# Designing a minibinder against a Bacillaceae antibiotic biosynthesis monooxygenase

The binder covers a surface of the target, an antibiotic biosynthesis monooxygenase from Bacillaceae, where a helical stretch lies beside strands and a loop. All structures and binding effects described here are computed, not measured.

Target sequence: MQLQLRLLQANEEKGGELFRSLSKVAKSSREENGCIQYVLHRSLEDEDVYVLYETWTDEEALHNHIQSAHYQTYRSEIEPIVKDRSVYKLEKLGS

Starting binder, 83 residues: SKEREEKLAKILKRVLRLIDKDVMSDPNLSREEKVEFALIEVDVSLNVYLKNEKDPEYKEKLKKQFYKLAEKYVDIKDELQKQ

Folding the sequences together gives this model.
């Protein structure tokens, strides 16, 4: 199981465009066979900041997601409107 | 629960403002797209509010109320913009 966080901060006045691009890619990504969870979050402190929380069955599923048409479309759409993007591949620590 | 109702009212005001900012402000969106994205805005905002709510019937009733409001809000704005 692969866990991934994507943090995105929109350029000033571009939060609506980022919201719509992320909403579209999230809907399509949830339909992928290897997608366990694909959840869009908005920061309560900064409405231009969004977080995708993703869970995939394995590395191959995540690789297929990154190669998908809907992922490529999302990356192209956000490139001119995002000022900061971070991606974290995560390992769950025990409780 | 007066505190629960007050928190819900604040969330509703925020949701409507976000629909206006993120959806209604873009003239390039079709009517169908405006409805679709308004409903997504409601879902995202309500999940934050309802995360700790344990009663699934109450959760469903609130989601339906907010989705109906988002649909009406988008339709009303569209009618006013027709001139």
């Amino acid at each position: 199981m692969q866990l991934q966080l994507r943090l995105l901060q929109a350029n000033e006045e571009k939060g609506g465009e980022l919201f719509r691009s992320l909403s579209k890619v999230a809907k399509s990504s949830r339909e992928e066979n290897g997608c366990i969870q694909y959840v869009l979050h908005r920061s309560l402190e900064d409405e231009d900041v969004y977080v995708l929380y993703e869970t995939w069955t394995d590395e191959e599923a995540l690789h297929n997601h990154i190669q998908s048409a809907h992922y490529q479309t999302y990356r192209s759409e956000i490139e001119p409107i995002v000022k900061d993007r971070s991606v974290y591949k995560l390992e769950k620590l025990g409780s | 629960s007066k505190e629960r109702e007050e928190k819900l009212a604040k969330i509703l005001k925020r949701v409507l403002r976000l629909i206006d900012k993120d959806v209604m402000s873009d003239p390039n969106l079709s009517r169908e797209e405006k409805v679709e994205f308004a409903l997504i805005e409601v879902d995202v905002s309500l999940n934050v509010y309802l995360k700790n709510e344990k009663d699934p019937e109450y959760k469903e009733k609130l989601k339906k109320q907010f989705y109906k409001l988002a649909e009406k809000y988008v339709d009303i704005k569209d009618e006013l913009q027709k001139q």

The helical part of the site includes target Gly16, Phe19, Arg20, Ser23, Lys24 and Lys27. Target Arg42 lies on a strand, and target Leu44 and Glu47 in the loop. The binder meets them with helix 1, helix 2 and the connecting loop.

Each variant is compared with the parent sequence, the best design so far. Target residues are labelled as such; all others belong to the binder.

## 1. p.Ile40Val

What happens when Ile40 in helix 2 shrinks to valine?

Result: Predicted binding is essentially unchanged, and the parent sequence stays. Isoleucine rests against target Phe19 and Ser23, which valine only grazes. Contacts elsewhere also disappear, including the salt bridge from Glu36 to target Lys27, at no apparent cost.

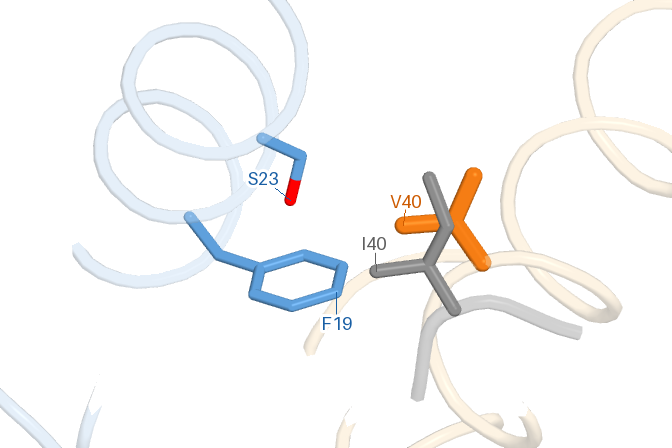
Change p.Ile40Val beside target Phe19 and Ser23, with the old side chain gray, the new one orange and target residues blue. Each close-up shows one of several predicted models, with close polar atoms joined by dashes; the text follows the consensus of the predictions, so the two can differ.

## 2. p.Arg17Glu and p.Asp22Glu

How does helix 1 fare with glutamate at both positions?

Result: The variant underperforms in silico and is dropped. In the parent sequence, Arg17 pairs with target Glu47 and Asp22 with target Arg42; the variant cannot be placed reliably. Charge reversal at 17, the longer acid at 22, or both could be responsible.

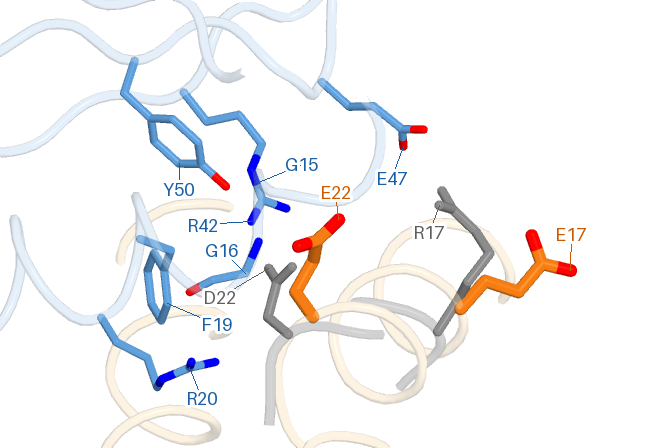
Changes p.Arg17Glu and p.Asp22Glu with target Phe19, Arg20, Arg42 and Glu47.

## 3. p.Val48Ala

What follows from trimming Val48 in helix 2 to alanine?

Result: Predicted binding is greatly improved, and this becomes the parent sequence. Valine touches target Leu44, whereas alanine has no lasting partner. Val44 gains contact with target Phe19, while Ile40 loosens its hold there. A smaller residue may let the helix settle differently, though the contacts hardly explain so large a gain.

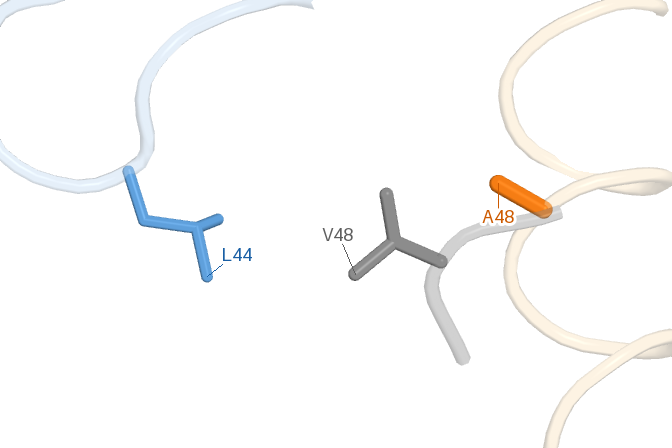
Change p.Val48Ala with target Leu44.

## 4. p.Val44Ile

Does enlarging Val44 in helix 2 to isoleucine matter?

Result: The variant comes out far behind in the prediction, so valine stays. Both side chains lie against target Phe19, and the contacts leave the loss unexplained.

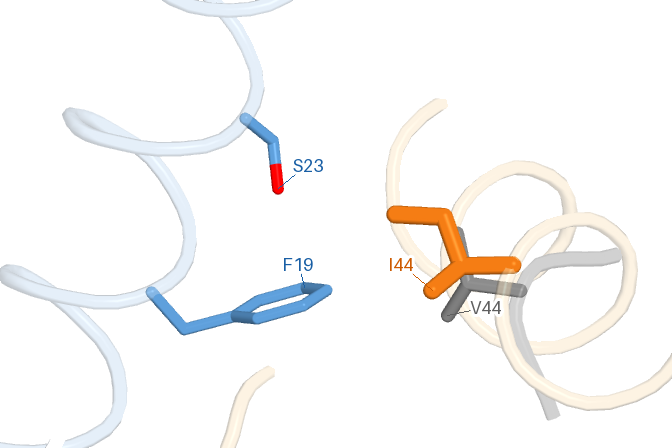
Change p.Val44Ile with target Phe19 and Ser23.

## 5. p.Lys21Arg and p.Ile40Val

What do arginine at 21 in helix 1 and valine at 40 in helix 2 do together?

Result: The modelled interface improves, and both changes carry forward. Lys21 only brushes the target. Arg21 lies against target Gly15 and Glu47, forms a salt bridge with target Asp48, and hydrogen-bonds to target Tyr50 and the backbone of target Glu47. Val40 now sits against target Phe19. Arginine's broad guanidinium group suits such a cluster of acceptors, but neither change is tested alone in this parent sequence.

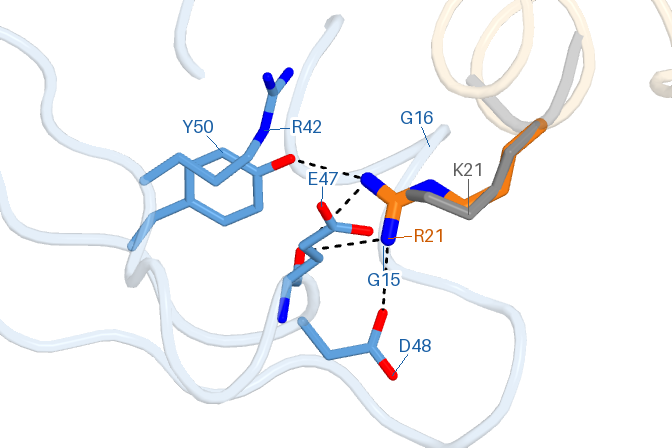
Change p.Lys21Arg with target Gly15, Glu47, Asp48 and Tyr50.

## 6. p.Leu18Arg

What is the effect of arginine in place of Leu18 in helix 1?

Result: The change is predicted to destabilize the complex severely and is discarded. Leucine leans on target Arg42, and the variant has no dependable binding arrangement. Putting a positive charge against that arginine plausibly causes repulsion.

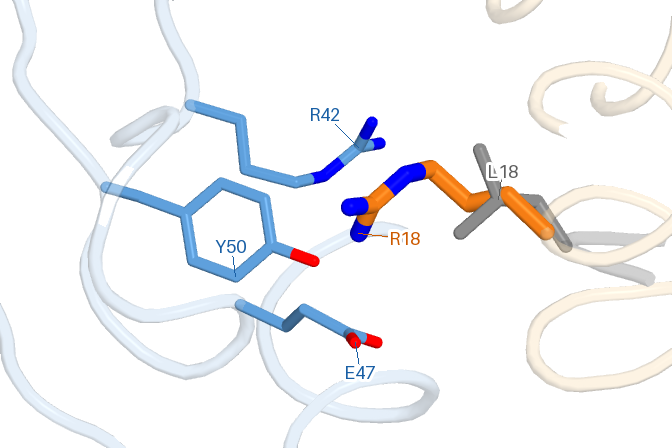
Change p.Leu18Arg with target Arg42, Glu47 and Tyr50.

## 7. p.Arg17Thr

How does threonine compare with arginine at 17 in helix 1?

Result: Predicted binding is sharply reduced, and Arg17 remains. Arginine forms a salt bridge with target Glu47, which short, neutral threonine cannot supply. That is a likely cause, although the variant's placement is uncertain.

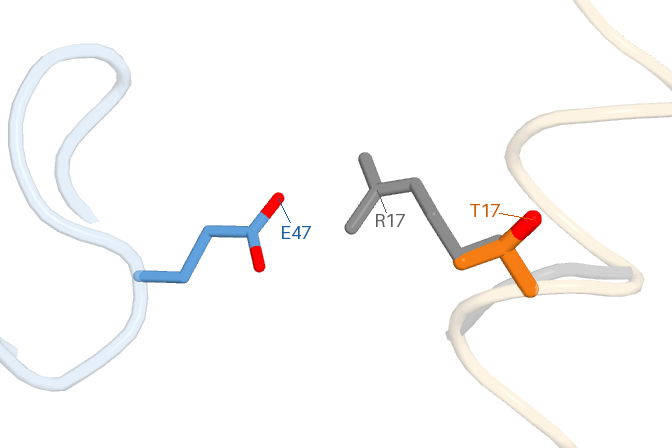
Change p.Arg17Thr with target Glu47.

## 8. p.Phe37Asp

What happens when Phe37 in helix 2 becomes aspartate?

Result: The variant underperforms badly in silico and is set aside. The phenyl ring lies along target Arg20 and Lys24; with aspartate, no trustworthy pose emerges. Those target residues have charged tips but long hydrocarbon stems, which seem to suit a ring better than a small acid.

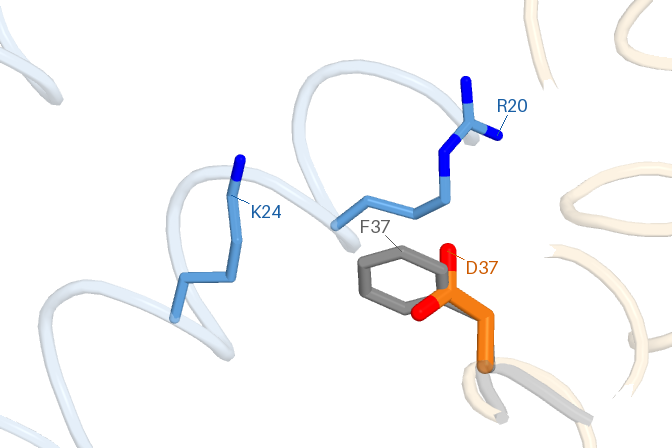
Change p.Phe37Asp, overlaid on the parent pose, with target Arg20 and Lys24.

## 9. p.Arg14Met

Does methionine at 14 in helix 1 make a difference?

Result: The variant comes out about level in the prediction, so the parent sequence stands. Arg14 pairs with target Glu47 but also sits near positive target Arg42. Methionine makes no persistent contact, so losing the attraction may be offset by losing the repulsion.

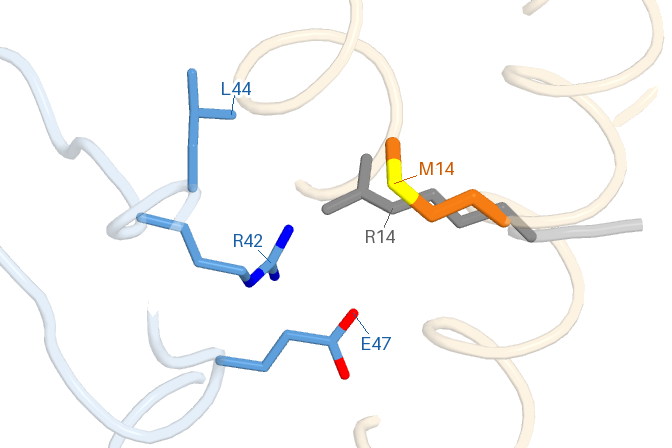
Change p.Arg14Met with target Arg42, Leu44 and Glu47.

## 10. p.Asp22Gln, p.Asp26Gln and p.Leu29Asp

What comes of changing 22 in helix 1 together with 26 and 29 in the loop?

Result: The modelled interface deteriorates greatly, and none is kept. In the parent sequence, Asp22 pairs with target Arg42, while Asp26 pairs with target Arg20 and Leu29 rests against it. The variant has no well-defined pose. Neutralizing the acids is a plausible cause, but the changes cannot be separated.

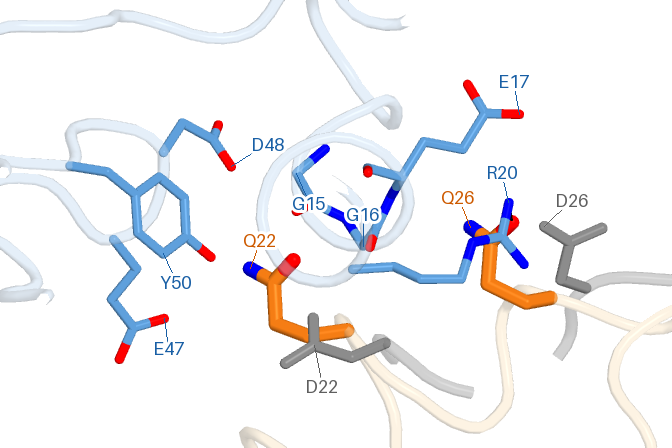
Changes p.Asp22Gln and p.Asp26Gln with target Gly16, Glu17 and Arg20.

## 11. p.Val40Tyr

How does the design respond to tyrosine at 40 in helix 2?

Result: It falls far behind in the prediction, and Val40 stays. Tyrosine keeps valine's contact with target Phe19 and adds target Ser23, while Leu18 reaches target Glu47. These added contacts do not explain the loss; the ring may be too bulky for a place that accepts valine or isoleucine.

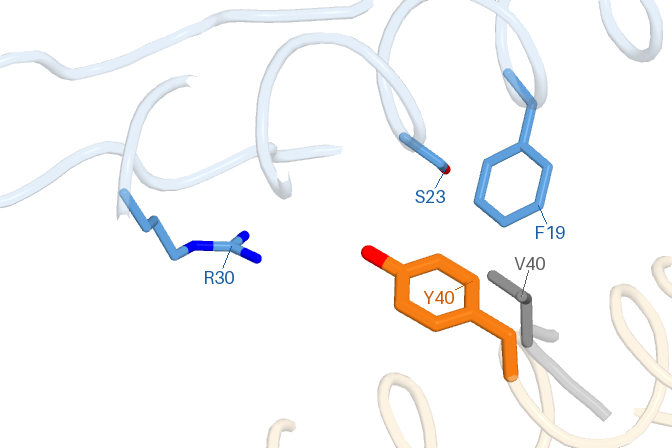
Change p.Val40Tyr with target Phe19, Ser23 and Arg30.

## 12. p.Leu18Asn

What does asparagine do at 18 in helix 1?

Result: Predicted binding is much reduced, and the change is dropped. Leucine's contact with target Arg42 gives way to an uncertain pose. Because neutral asparagine loses as arginine does, the position probably needs nonpolar surface, beyond simply avoiding positive charge.

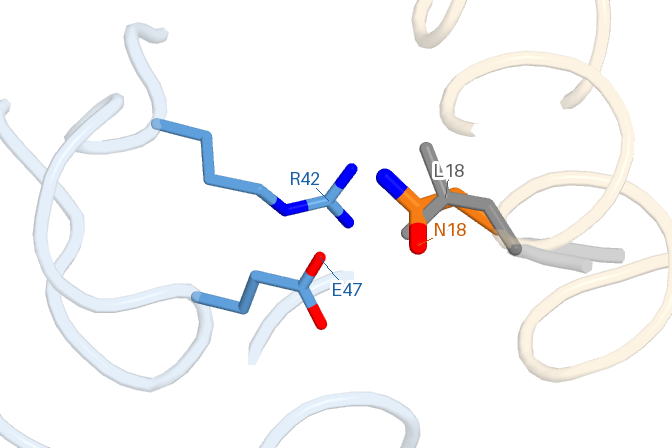
Change p.Leu18Asn with target Arg42 and Glu47.

## 13. p.Val44Ile

How does isoleucine at 44 in helix 2 fare in the current parent sequence?

Result: The variant outperforms it in silico and takes its place. Valine touches only target Phe19, while isoleucine also reaches target Leu40 and Arg42 on the strand. The same change loses heavily in variant 4, which lacks Arg21 and Val40. One or both may position the binder so that the extra carbon fits.

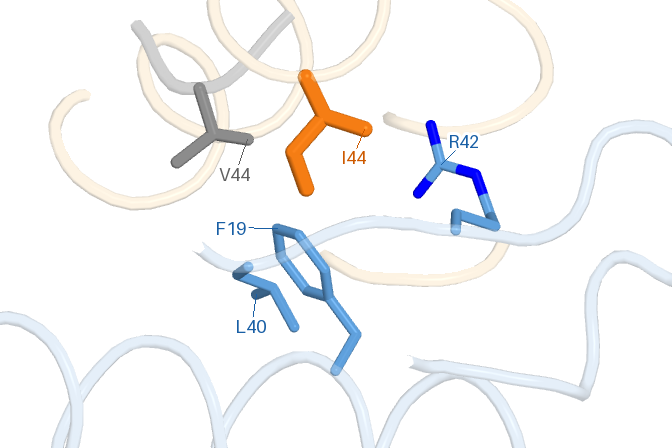
Change p.Val44Ile, with the old binder overlaid on the new pose, beside target Phe19, Leu40 and Arg42.

## 14. p.Lys7Leu, p.Leu18Met and p.Val23Ile

What is the joint effect of these changes in helix 1?

Result: Together they are predicted to stabilize the complex, and all carry forward. Position 7 has no regular target contact before or after. Flexible Met18 keeps leucine's contact with target Arg42 and adds target Glu47, and Ile23 settles against target Phe19, which valine only skims. Elsewhere, Leu29 meets target Arg20 and Tyr49 meets target Leu44. Closer packing may explain the gain, but no single change can be credited.

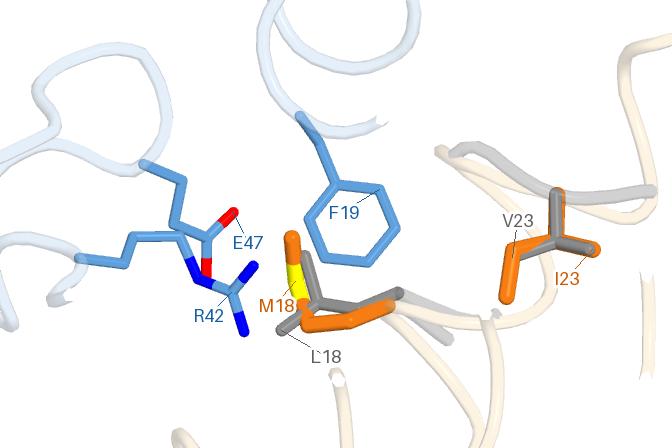
Changes p.Leu18Met and p.Val23Ile with target Phe19, Arg42 and Glu47.

## 15. p.Met18Arg

What happens when arginine replaces Met18 in helix 1?

Result: The modelled interface deteriorates sharply, so Met18 stays. Methionine lies across target Arg42 and Glu47, whereas the variant finds no convincing placement. The nearby acid apparently cannot compensate for a charge where nonpolar packing is preferred.

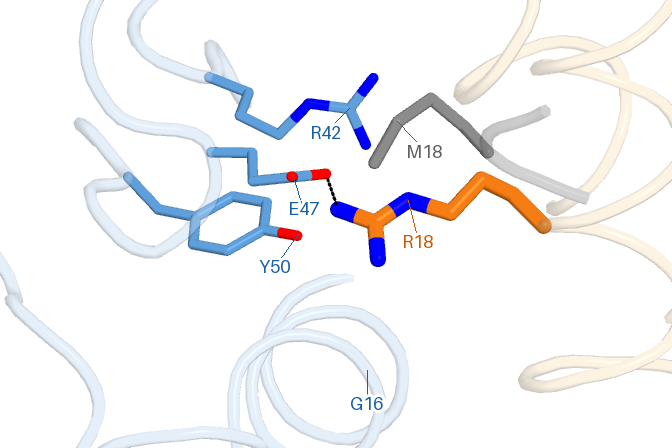
Change p.Met18Arg with target Gly16, Arg42, Glu47 and Tyr50.

## 16. p.Asp22Ala

How does alanine compare with aspartate at 22 in helix 1?

Result: Alanine comes out far behind in the prediction and is not adopted. It retains the contacts with target Gly16 and Phe19 and the backbone hydrogen bond to target Arg20, but loses the salt bridge to target Arg42. Packing also lapses between Arg21 and target Glu47, and between Ile23 and target Phe19. The carboxylate may therefore anchor its neighbours too.

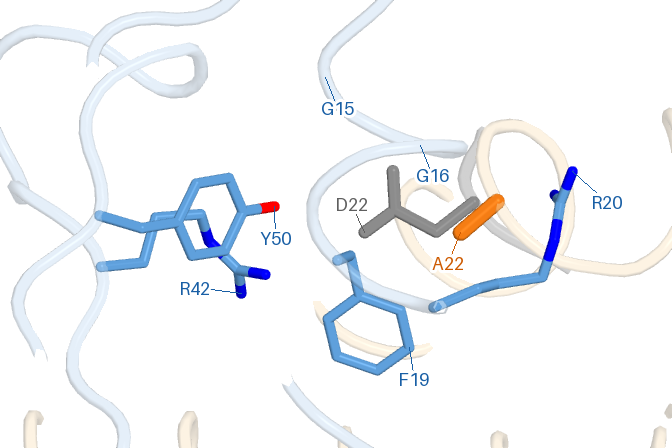
Change p.Asp22Ala with target Gly16, Phe19, Arg20 and Arg42.

## 17. p.Met18Ile, p.Phe37Arg and p.Glu41Ile

What follows from changing 18 in helix 1 along with 37 and 41 in helix 2?

Result: Predicted binding is greatly reduced, and the parent sequence stands. The variant's pose is unreliable. It alters Met18 beside target Arg42, swaps the Phe37 ring for a positive charge near target Arg20 and Lys24, and removes the Glu41 acid that pairs with target Arg42. Any of these could contribute.

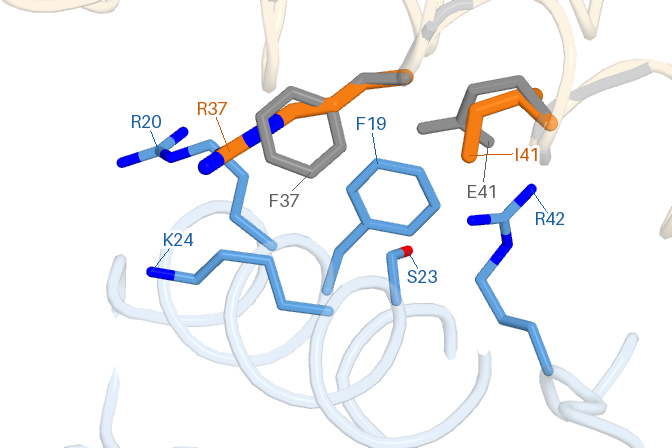
Changes p.Phe37Arg and p.Glu41Ile, overlaid on the parent pose, with target Phe19, Arg20, Lys24 and Arg42.

## 18. p.Arg21Ala

What is the effect of alanine at 21 in helix 1?

Result: The variant strongly underperforms in silico and is discarded. It has no secure pose, and a methyl group cannot reproduce arginine's bonds to target Glu47, Asp48 and Tyr50. This suggests that the network outweighs any repulsion from nearby target Arg42.

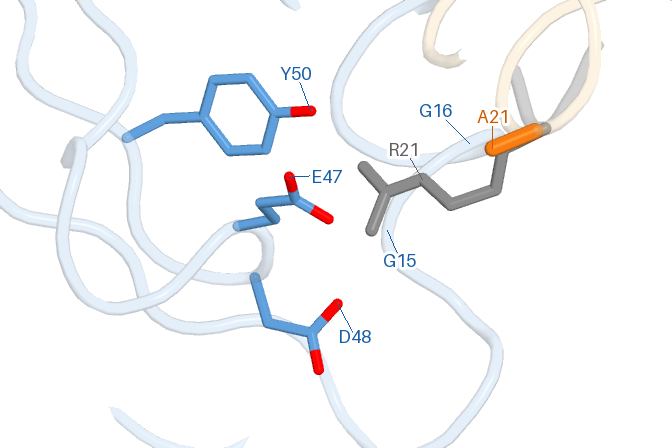
Change p.Arg21Ala with target Gly15, Glu47, Asp48 and Tyr50.

## The resulting design

Variant 14 is the best overall, far ahead of the start in the prediction and with a confidently modelled interface. It carries p.Lys7Leu, p.Leu18Met, p.Lys21Arg, p.Val23Ile, p.Ile40Val, p.Val44Ile and p.Val48Ala.

Final sequence: SKEREELLAKILKRVLRMIDRDIMSDPNLSREEKVEFALVEVDISLNAYLKNEKDPEYKEKLKKQFYKLAEKYVDIKDELQKQ

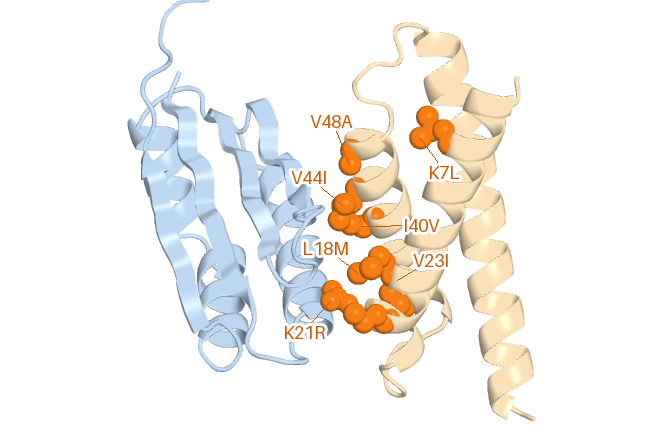
The whole final complex, with the target pale blue, the binder pale orange and side chains that differ from the start as orange spheres.

## What this target wants from a binder

The predictions favor nonpolar side chains around target Phe19: a phenyl ring at 37, with branched aliphatic residues at 23, 40 and 44. Isoleucine at 44 helps only in the background containing Arg21 and Val40. Small alanine is preferred to valine at 48, and leucine or methionine suits 18, against target Arg42.

Around this patch, the predictions favor complementary charges. Single changes support Arg17 facing target Glu47, Arg21 reaching target Asp48 and Tyr50, and Asp22 pairing with target Arg42. Asp26 and Glu41 also form modelled salt bridges, though neither is tested alone, while Arg14 appears replaceable.

The predictions disfavor arginine or asparagine at 18, aspartate at 37, tyrosine at 40, and removing the charged side chains at 17, 21 or 22.